# Design review: a nanobody against a DUF4304 domain-containing protein

The starting design is a 118-residue nanobody (VHH) that sits with its CDR3 loop along a strand of the target, a DUF4304 domain-containing protein from Streptosporangiaceae. All structures and binding outcomes here are computed, and none has been measured.

Target sequence: MGDDDFGHLKRLVSELGSMGLHARLVRNQSGRPYVRVINPKATSLSEHVMCRSEDYYWWSWGEPMHTTQDPAGAATKVARVLAAVGE

Starting design: QVQLQESGGGLVQAGGSLRLSCAASGTTSSINYMGWYRQAPGKERELVAGISNSGFTNYADSVKSRFTISRDNAKNTVYLQMNSLKPEDTAVYYCAAKELGHAEPSYWGQGTQVTVSS

Co-folded model of the target and the binder:
Amino acid sequence: MGDDDFGHLKRLVSELGSMGLHARLVRNQSGRPYVRVINPKATSLSEHVMCRSEDYYWWSWGEPMHTTQDPAGAATKVARVLAAVGE
Amino acid sequence: QVQLQESGGGLVQAGGSLRLSCAASGTTSSINYMGWYRQAPGKERELVAGISNSGFTNYADSVKSRFTISRDNAKNTVYLQMNSLKPEDTAVYYCAAKELGHAEPSYWGQGTQVTVSS
């Protein structure tokens, strides 16, 4: 179960990178992985994305974001928040 | 700029309740999430509970079922109802506000002490 979540986050990192965002897998204090995303063209803009229950990507504040079946669509939502595409 | 004003802390016996309030003022349009963190002496600051503008909530496992966060959107105020308090809940509680597109909270209150005696 946790391995599936990790794989979904790795696919998200790949999609974010293809859009020009800097994304890394990181572990929190309890060892759970998440994606840290930074807009390199506006480095004050960043977000964290989590994956739970293998079905959804989640914003760090506990709001479901997008199905893990569509990592490219998830990456697009992150890019809109960070304004990477519109800059 | 955003200012956060906490209130409602104090001394309470174990098993008791307190209600914390945090009012946000200033240029609050960019805030998408407000919540409470706590820090006990010698420990790292930890998330307690938070609520998004959309109403989604999250809680630390240690406070689930005992604490409830809520928001009055008209007043830009969040509340933390703390029931069944334990001595280990003793900490300084900080209100924090997060902007969309900024992974960490951008604004912090000054903190309010909560002390739970046995």

Numbering is sequential along each chain and follows no antibody scheme. In the binder's CDR3, Gly101, His102 and Ala103 form main-chain hydrogen bonds with the backbone of target Ser46. Binder Lys98 makes a salt bridge with target Glu47 and joins Leu100 and CDR1's Tyr33 around target Trp61. From CDR2, Phe56 rests on target Glu63 and Pro64, while framework Glu44 hydrogen-bonds to target Gln29.

Each variant is built on the best design so far, called the working design, and compared with it.

## 1. G101W

In the G101W variant, the binder's predicted hold on the target is far weaker. Gly101 in CDR3 hydrogen-bonds through its backbone to target Ser46 and Glu47, and with tryptophan the binder has no reliable placement. A main chain lying this close to the target probably leaves little room for an indole.

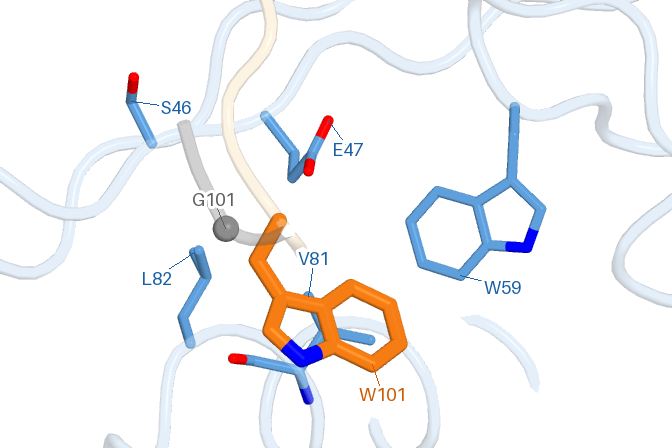
G101W laid onto the earlier design's pose near target Ser46, Glu47 and Val81, with the old side chain gray, the new one orange and target residues blue. In every panel, a dashed line is a polar contact in that particular model; some don't hold up in repeat predictions, and the text doesn't count them.

## 2. A103I

The computed binding call for A103I is a large loss. Ala103 in CDR3 bonds to the backbone of target Ser46 and fits against Ser46, Glu47 and His48. The isoleucine variant cannot be positioned with confidence. Isoleucine branches right beside the main chain and may crowd this pairing.

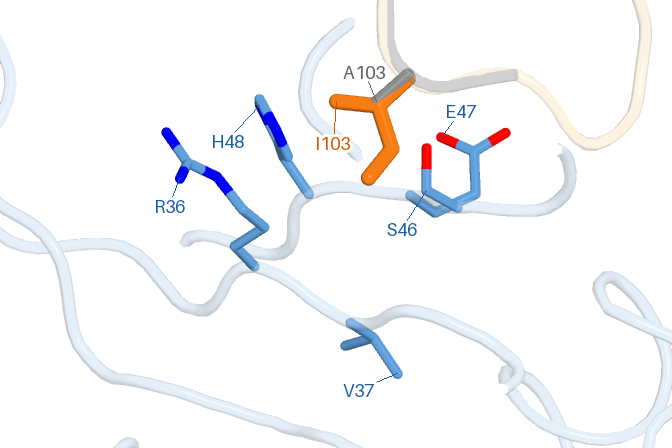
A103I laid onto the earlier design's pose, beside target Ser46, Glu47 and His48.

## 3. A103T

The complex with the binder bearing A103T is expected to be far looser than with the working design. Alanine's fit along the target strand again gives way to an uncertain pose. Threonine is smaller and more polar than isoleucine but also branches at the beta carbon, which suggests that shape is their shared problem.

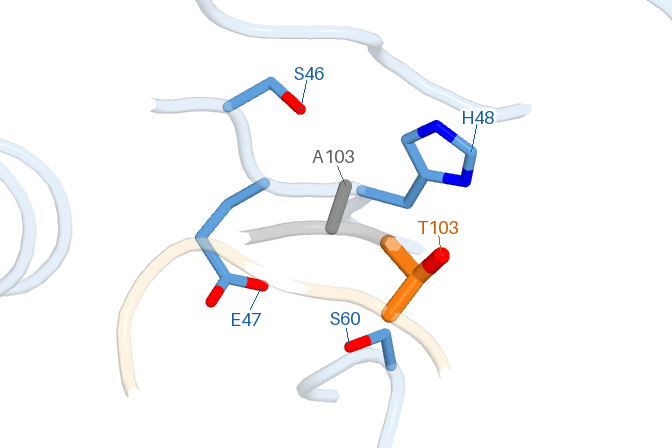
A103T with target Ser46, Glu47, His48 and Ser60.

## 4. N58D

Swapping in N58D is predicted to make a much weaker binder. Asn58 in CDR2 only grazes target Ser60, Trp61 and Gly62, yet the variant has no dependable pose. Aspartate keeps the size but gives up a hydrogen-bond donor and adds a negative charge, which may sit poorly beside the backbone carbonyls of this target loop.

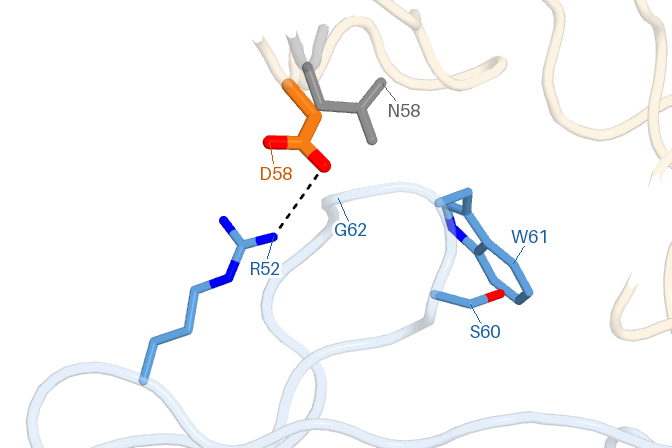
N58D with target Arg52, Ser60, Trp61 and Gly62.

## 5. N32H and L100A

Against the working design, N32H with L100A is predicted to leave a far poorer binder. Asn32 in CDR1 just brushes target Trp61, whereas Leu100 in CDR3 lies against target Trp61 and Val81. No clear binding mode remains after the replacements. Losing the leucine's nonpolar surface is a plausible cause, but the histidine's effect cannot be separated from it.

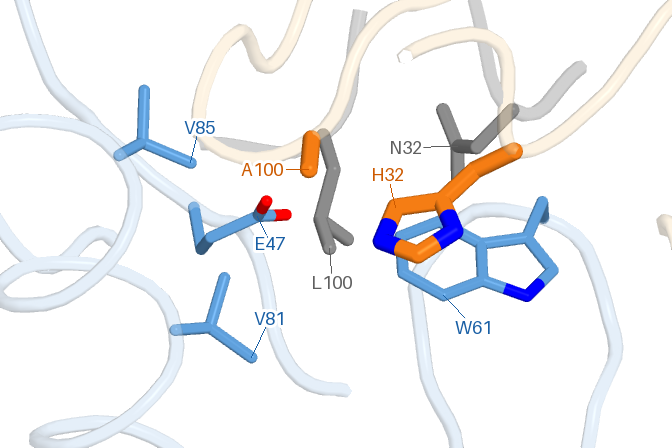
N32H and L100A with target Glu47, Trp61, Val81 and Val85.

## 6. G101K

Modelled affinity after G101K stands below that of the working design. The drop is smaller than with tryptophan, but the pose is again too uncertain to show whether the backbone bonds to target Ser46 and Glu47 survive. A flexible lysine may be easier to accommodate than a rigid ring while still crowding a site suited to glycine.

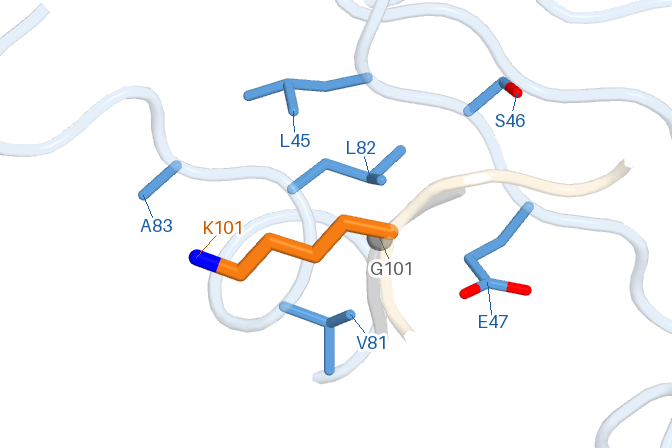
G101K with target Leu45, Ser46, Glu47, Val81 and Leu82.

## 7. F56Y and A103Y

With F56Y and A103Y, the binder's predicted hold on the target is stronger, and both replacements enter the working design. Tyr56 covers target Glu63 and Pro64 as phenylalanine does. Tyr103 keeps the main-chain pairing with target Ser46 and the contact with His48, and now reaches target Ser60, although binder His102 loses its backbone bond to Ser46.

Position 103 can therefore take a large side chain, perhaps because tyrosine is unbranched at the beta carbon. Its extra reach may explain the gain, but this variant alone cannot assign the credit.

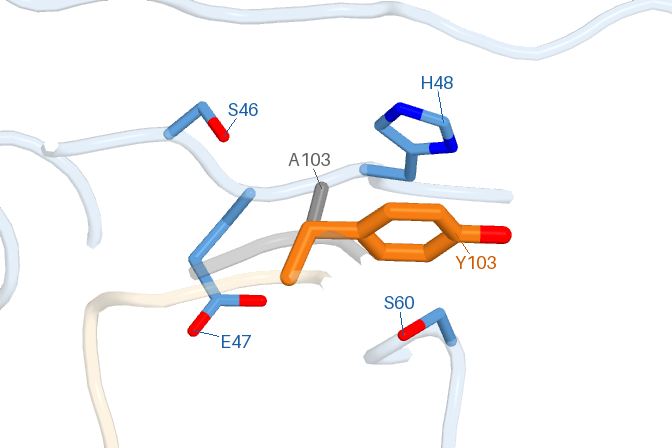
A103Y with target Ser46, Glu47, His48 and Ser60.

## 8. E99R

The computed binding call for E99R is a gain, and Arg99 is carried forward. Glu99 in CDR3 has only marginal contact with target Glu47, and arginine makes no lasting contact with the target, so direct contacts do not explain the result. Removing a negative charge near Glu47 may relieve repulsion.

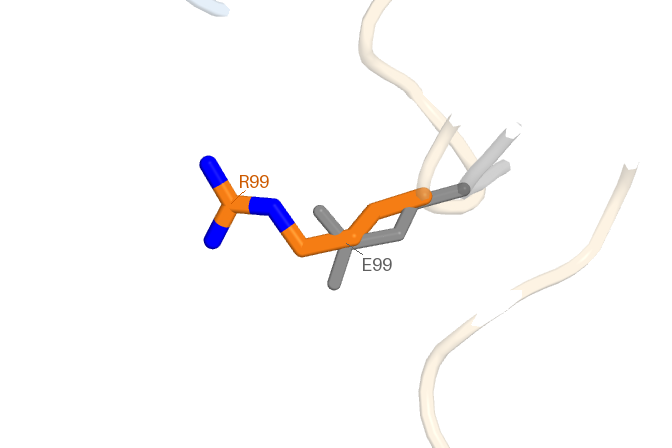
E99R, with no target residue close enough to be drawn.

## 9. Y56N and G101L

The complex with the binder bearing Y56N and G101L is expected to be much looser. In the working design, Tyr56 spreads over target Gly62, Glu63 and Pro64, and Gly101 pairs with target Ser46. The variant finds no convincing placement. It both removes a flat packing surface and adds bulk beside the target strand, and either could be responsible.

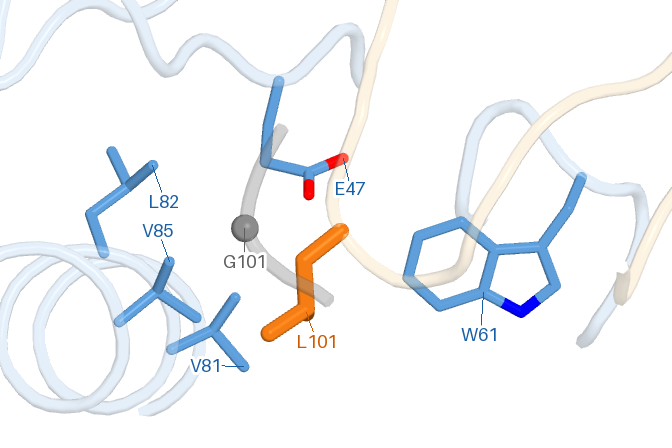
G101L with target Glu47, Trp61, Val81, Leu82 and Val85.

## 10. Y56N and G101S

Swapping in Y56N and G101S is predicted to weaken binding greatly. The same ring contact and backbone pairing are at stake, and the pose is again unresolved. A much smaller side chain at binder position 101 does not rescue the pair. Even serine may be too much there, the missing ring at 56 may be costly by itself, or both.

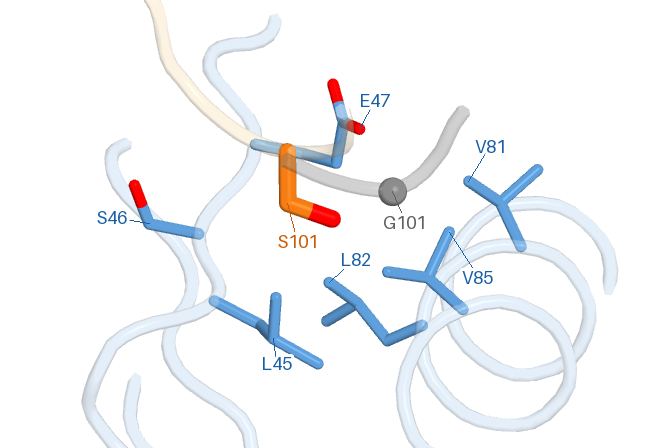
G101S with target Leu45, Ser46, Glu47 and Val81.

## 11. N58S and H102R

Against the working design, N58S with H102R is predicted to leave a poorer binder. Asn58 at this stage hydrogen-bonds to the backbone of target Ser60 and leans on Trp61, while the shorter serine keeps no steady contact. In CDR3, Arg102 stays against target Leu45 and hydrogen-bonds to Ser44, whose backbone is histidine's partner. Binder Tyr103 also loses touch with target Glu47. The contacts lost at position 58 offer a reasonable explanation, though neither replacement is isolated.

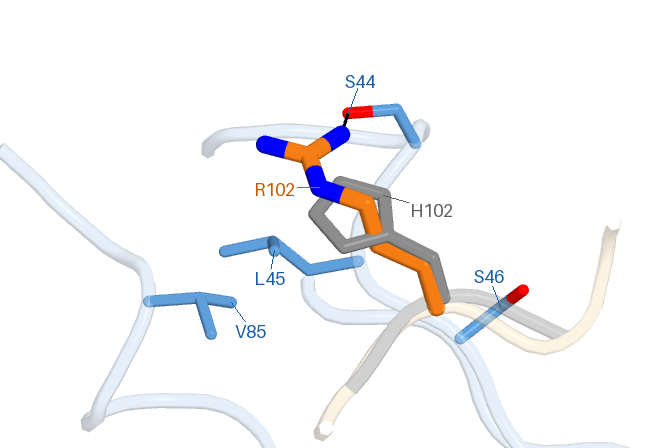
H102R with target Ser44, Leu45, Ser46 and Val85.

## 12. L100Y

Modelled affinity after L100Y stands far below that of the working design. Leucine nestles against target Trp61 and Val81, whereas tyrosine only skims target Glu47 and Val85. The longer, polar-tipped ring seems unable to use the same nonpolar niche.

Other contacts shift too. Binder Ser52 and Ser54 gain hydrogen bonds to target Glu63, and binder Lys98 regains a salt bridge with Glu47. Meanwhile binder Ser52, Tyr56 and Asn58 lose interactions with target Trp61, Gly62 and Ser60, respectively. The added polar bonds apparently do not repay these losses.

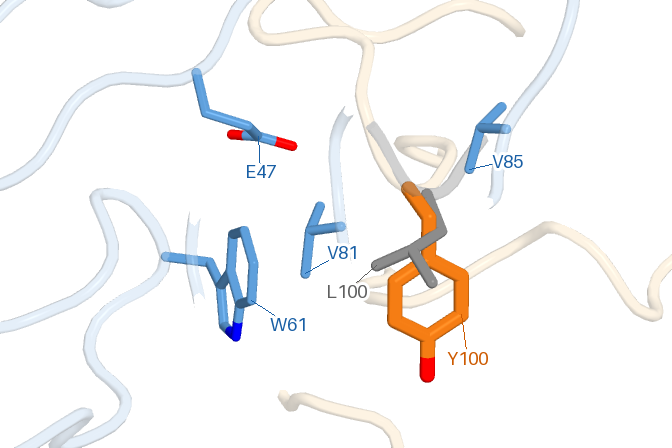
L100Y with target Glu47, Trp61, Val81 and Val85.

## 13. Y33V

In the Y33V variant, the binder's predicted hold is stronger, and Val33 joins the working design. Both side chains at this CDR1 position contact target Trp61. With valine, binder Lys98 gains the salt bridge to target Glu47 and contact with Trp61, and binder Gly101 recovers its backbone bond to Glu47, although Tyr103 no longer rests on that glutamate. The smaller side chain may give CDR3 room to settle around the tryptophan.

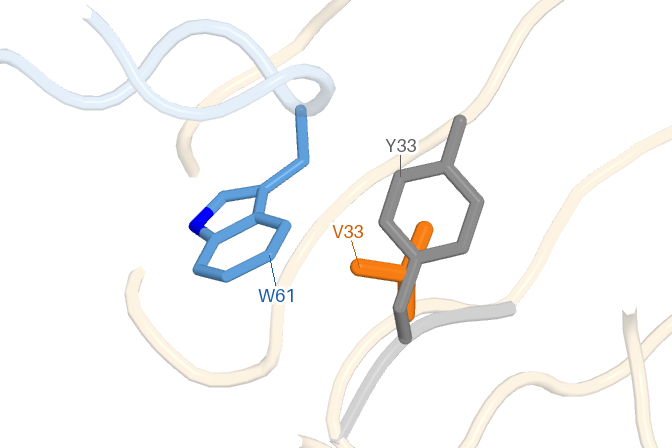
Y33V with target Trp61.

## 14. Y103N

The computed binding call for Y103N is a loss. Asparagine preserves the main-chain pairing with target Ser46, lies along Ser46, Glu47 and His48, and adds a hydrogen bond to His48. It lacks tyrosine's contact with target Ser60, however. Broad aromatic coverage appears to be worth more here than the new hydrogen bond.

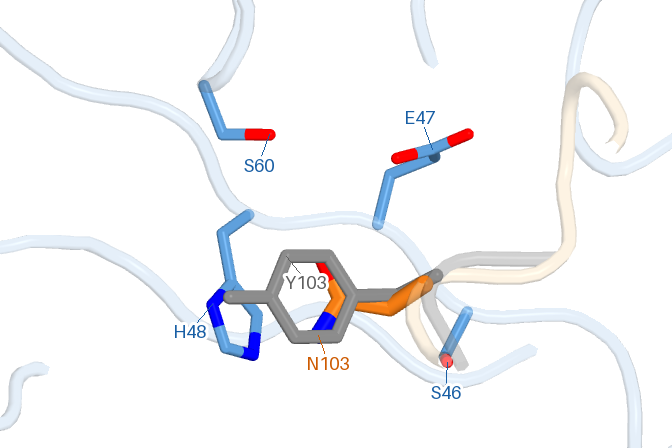
Y103N with target Ser46, Glu47, His48 and Ser60.

## 15. N58H and R99N

The complex with the binder bearing N58H and R99N is expected to be far looser. In the working design, Asn58 sits against target Trp61 and Arg99 now lightly touches target Glu47. The variant has no trustworthy pose. Histidine may crowd the tryptophan's loop, and asparagine removes a possibly helpful positive charge, but their separate effects are unknown.

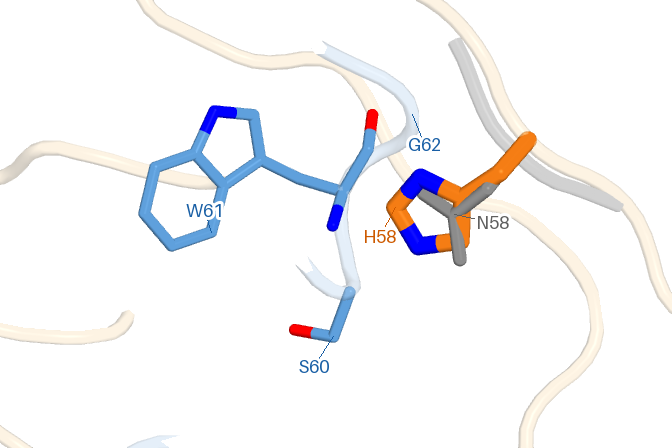
N58H laid onto the earlier design's pose, beside target Ser60, Trp61 and Gly62.

## 16. L100I and Y103G

Swapping in L100I and Y103G is predicted to make a much weaker binder. Ile100 contacts target Val85 in place of Trp61 and Val81. Gly103 still hydrogen-bonds to target Ser46 but gives up the packing against Ser46, His48 and Ser60, and binder His102 loses contact with target Ser44. Neither replacement can be singled out, though together they suggest that backbone pairing needs side-chain packing around it.

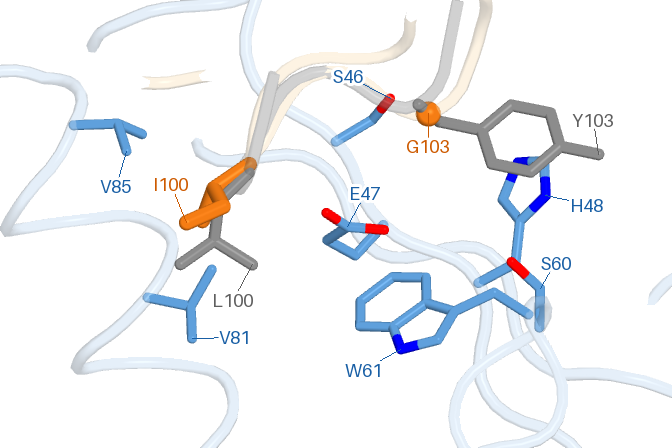
L100I and Y103G with target Ser46, His48, Ser60, Trp61, Val81 and Val85.

## 17. Y56F

Against the working design, Y56F is predicted to leave binding about unchanged, and Tyr56 stays. Both rings cover target Gly62, Glu63 and Pro64, so the hydroxyl seems dispensable. This reversal also points to A103Y as the likely source of the gain in variant 7, although the binder has since changed elsewhere.

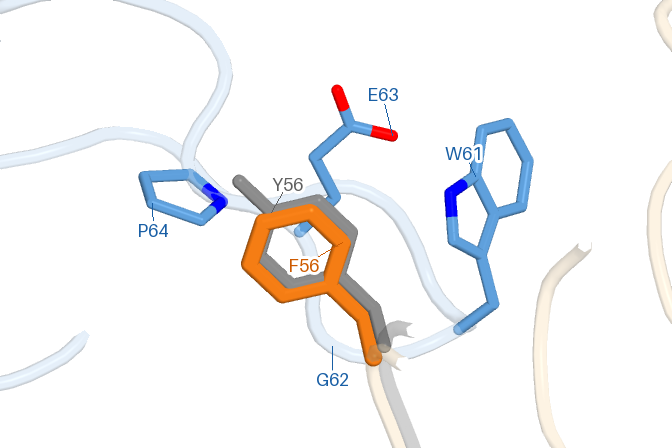
Y56F with target Trp61, Gly62, Glu63 and Pro64.

## 18. G101L and H102N

Modelled affinity after G101L and H102N stands far below that of the working design. Gly101 bonds to target Ser46 and Glu47, and His102 rests against target Ser44 and Leu45. With both replaced, the binder cannot be reliably placed. The result agrees with the other replacements of Gly101, but losing the histidine ring may contribute.

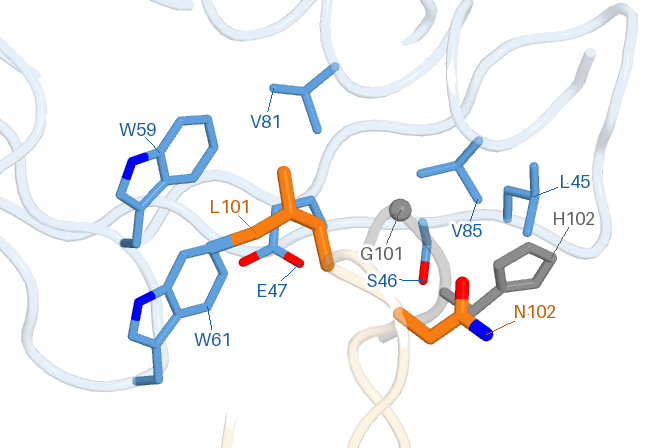
G101L and H102N with target Leu45, Ser46, Glu47, Trp61 and Val81.

## The final design and what the target wants

The best design overall is variant 13, which carries Y33V, F56Y, E99R and A103Y. Its predicted binding is far better than that of the starting design, and its interface is modelled with confidence.

Final design: QVQLQESGGGLVQAGGSLRLSCAASGTTSSINVMGWYRQAPGKERELVAGISNSGYTNYADSVKSRFTISRDNAKNTVYLQMNSLKPEDTAVYYCAAKRLGHYEPSYWGQGTQVTVSS

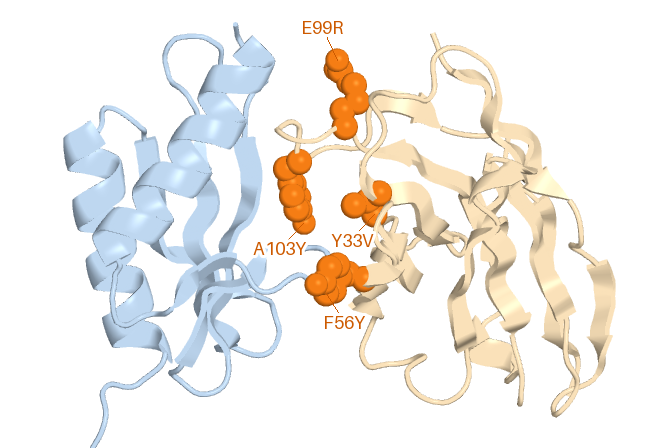
The whole final complex, with the target pale blue, the binder pale orange and the side chains that differ from the start as orange spheres.

The predictions favor a binder whose CDR3 backbone pairs with target Ser46 through positions 101 and 103. Glycine is preferred at 101, where every variant with a side chain fares worse. Tyrosine is the best residue tried at 103, covering target His48 and Ser60. Between them, His102 lies against target Ser44 and Leu45, though it is never varied alone.

The other focus is target Trp61, surrounded by binder Val33, Ser52, Asn58, Lys98 and Leu100. Here the predictions favor leucine at 100, which also reaches target Val81, compact valine over tyrosine at 33, and neutral asparagine at 58. At binder position 56, phenylalanine and tyrosine serve about equally over the target loop from Gly62 to Pro64. Arginine is favored over glutamate at binder position 99. The final model also has salt bridges from binder Lys98 to target Glu47 and from framework Asp61 to target Arg32, neither probed by a replacement.

The predictions argue against adding a side chain at binder position 101, beta-branched residues at 103, aspartate at 58 and tyrosine at 100. They also disfavor trading well-fitted nonpolar or aromatic contact for extra hydrogen bonds.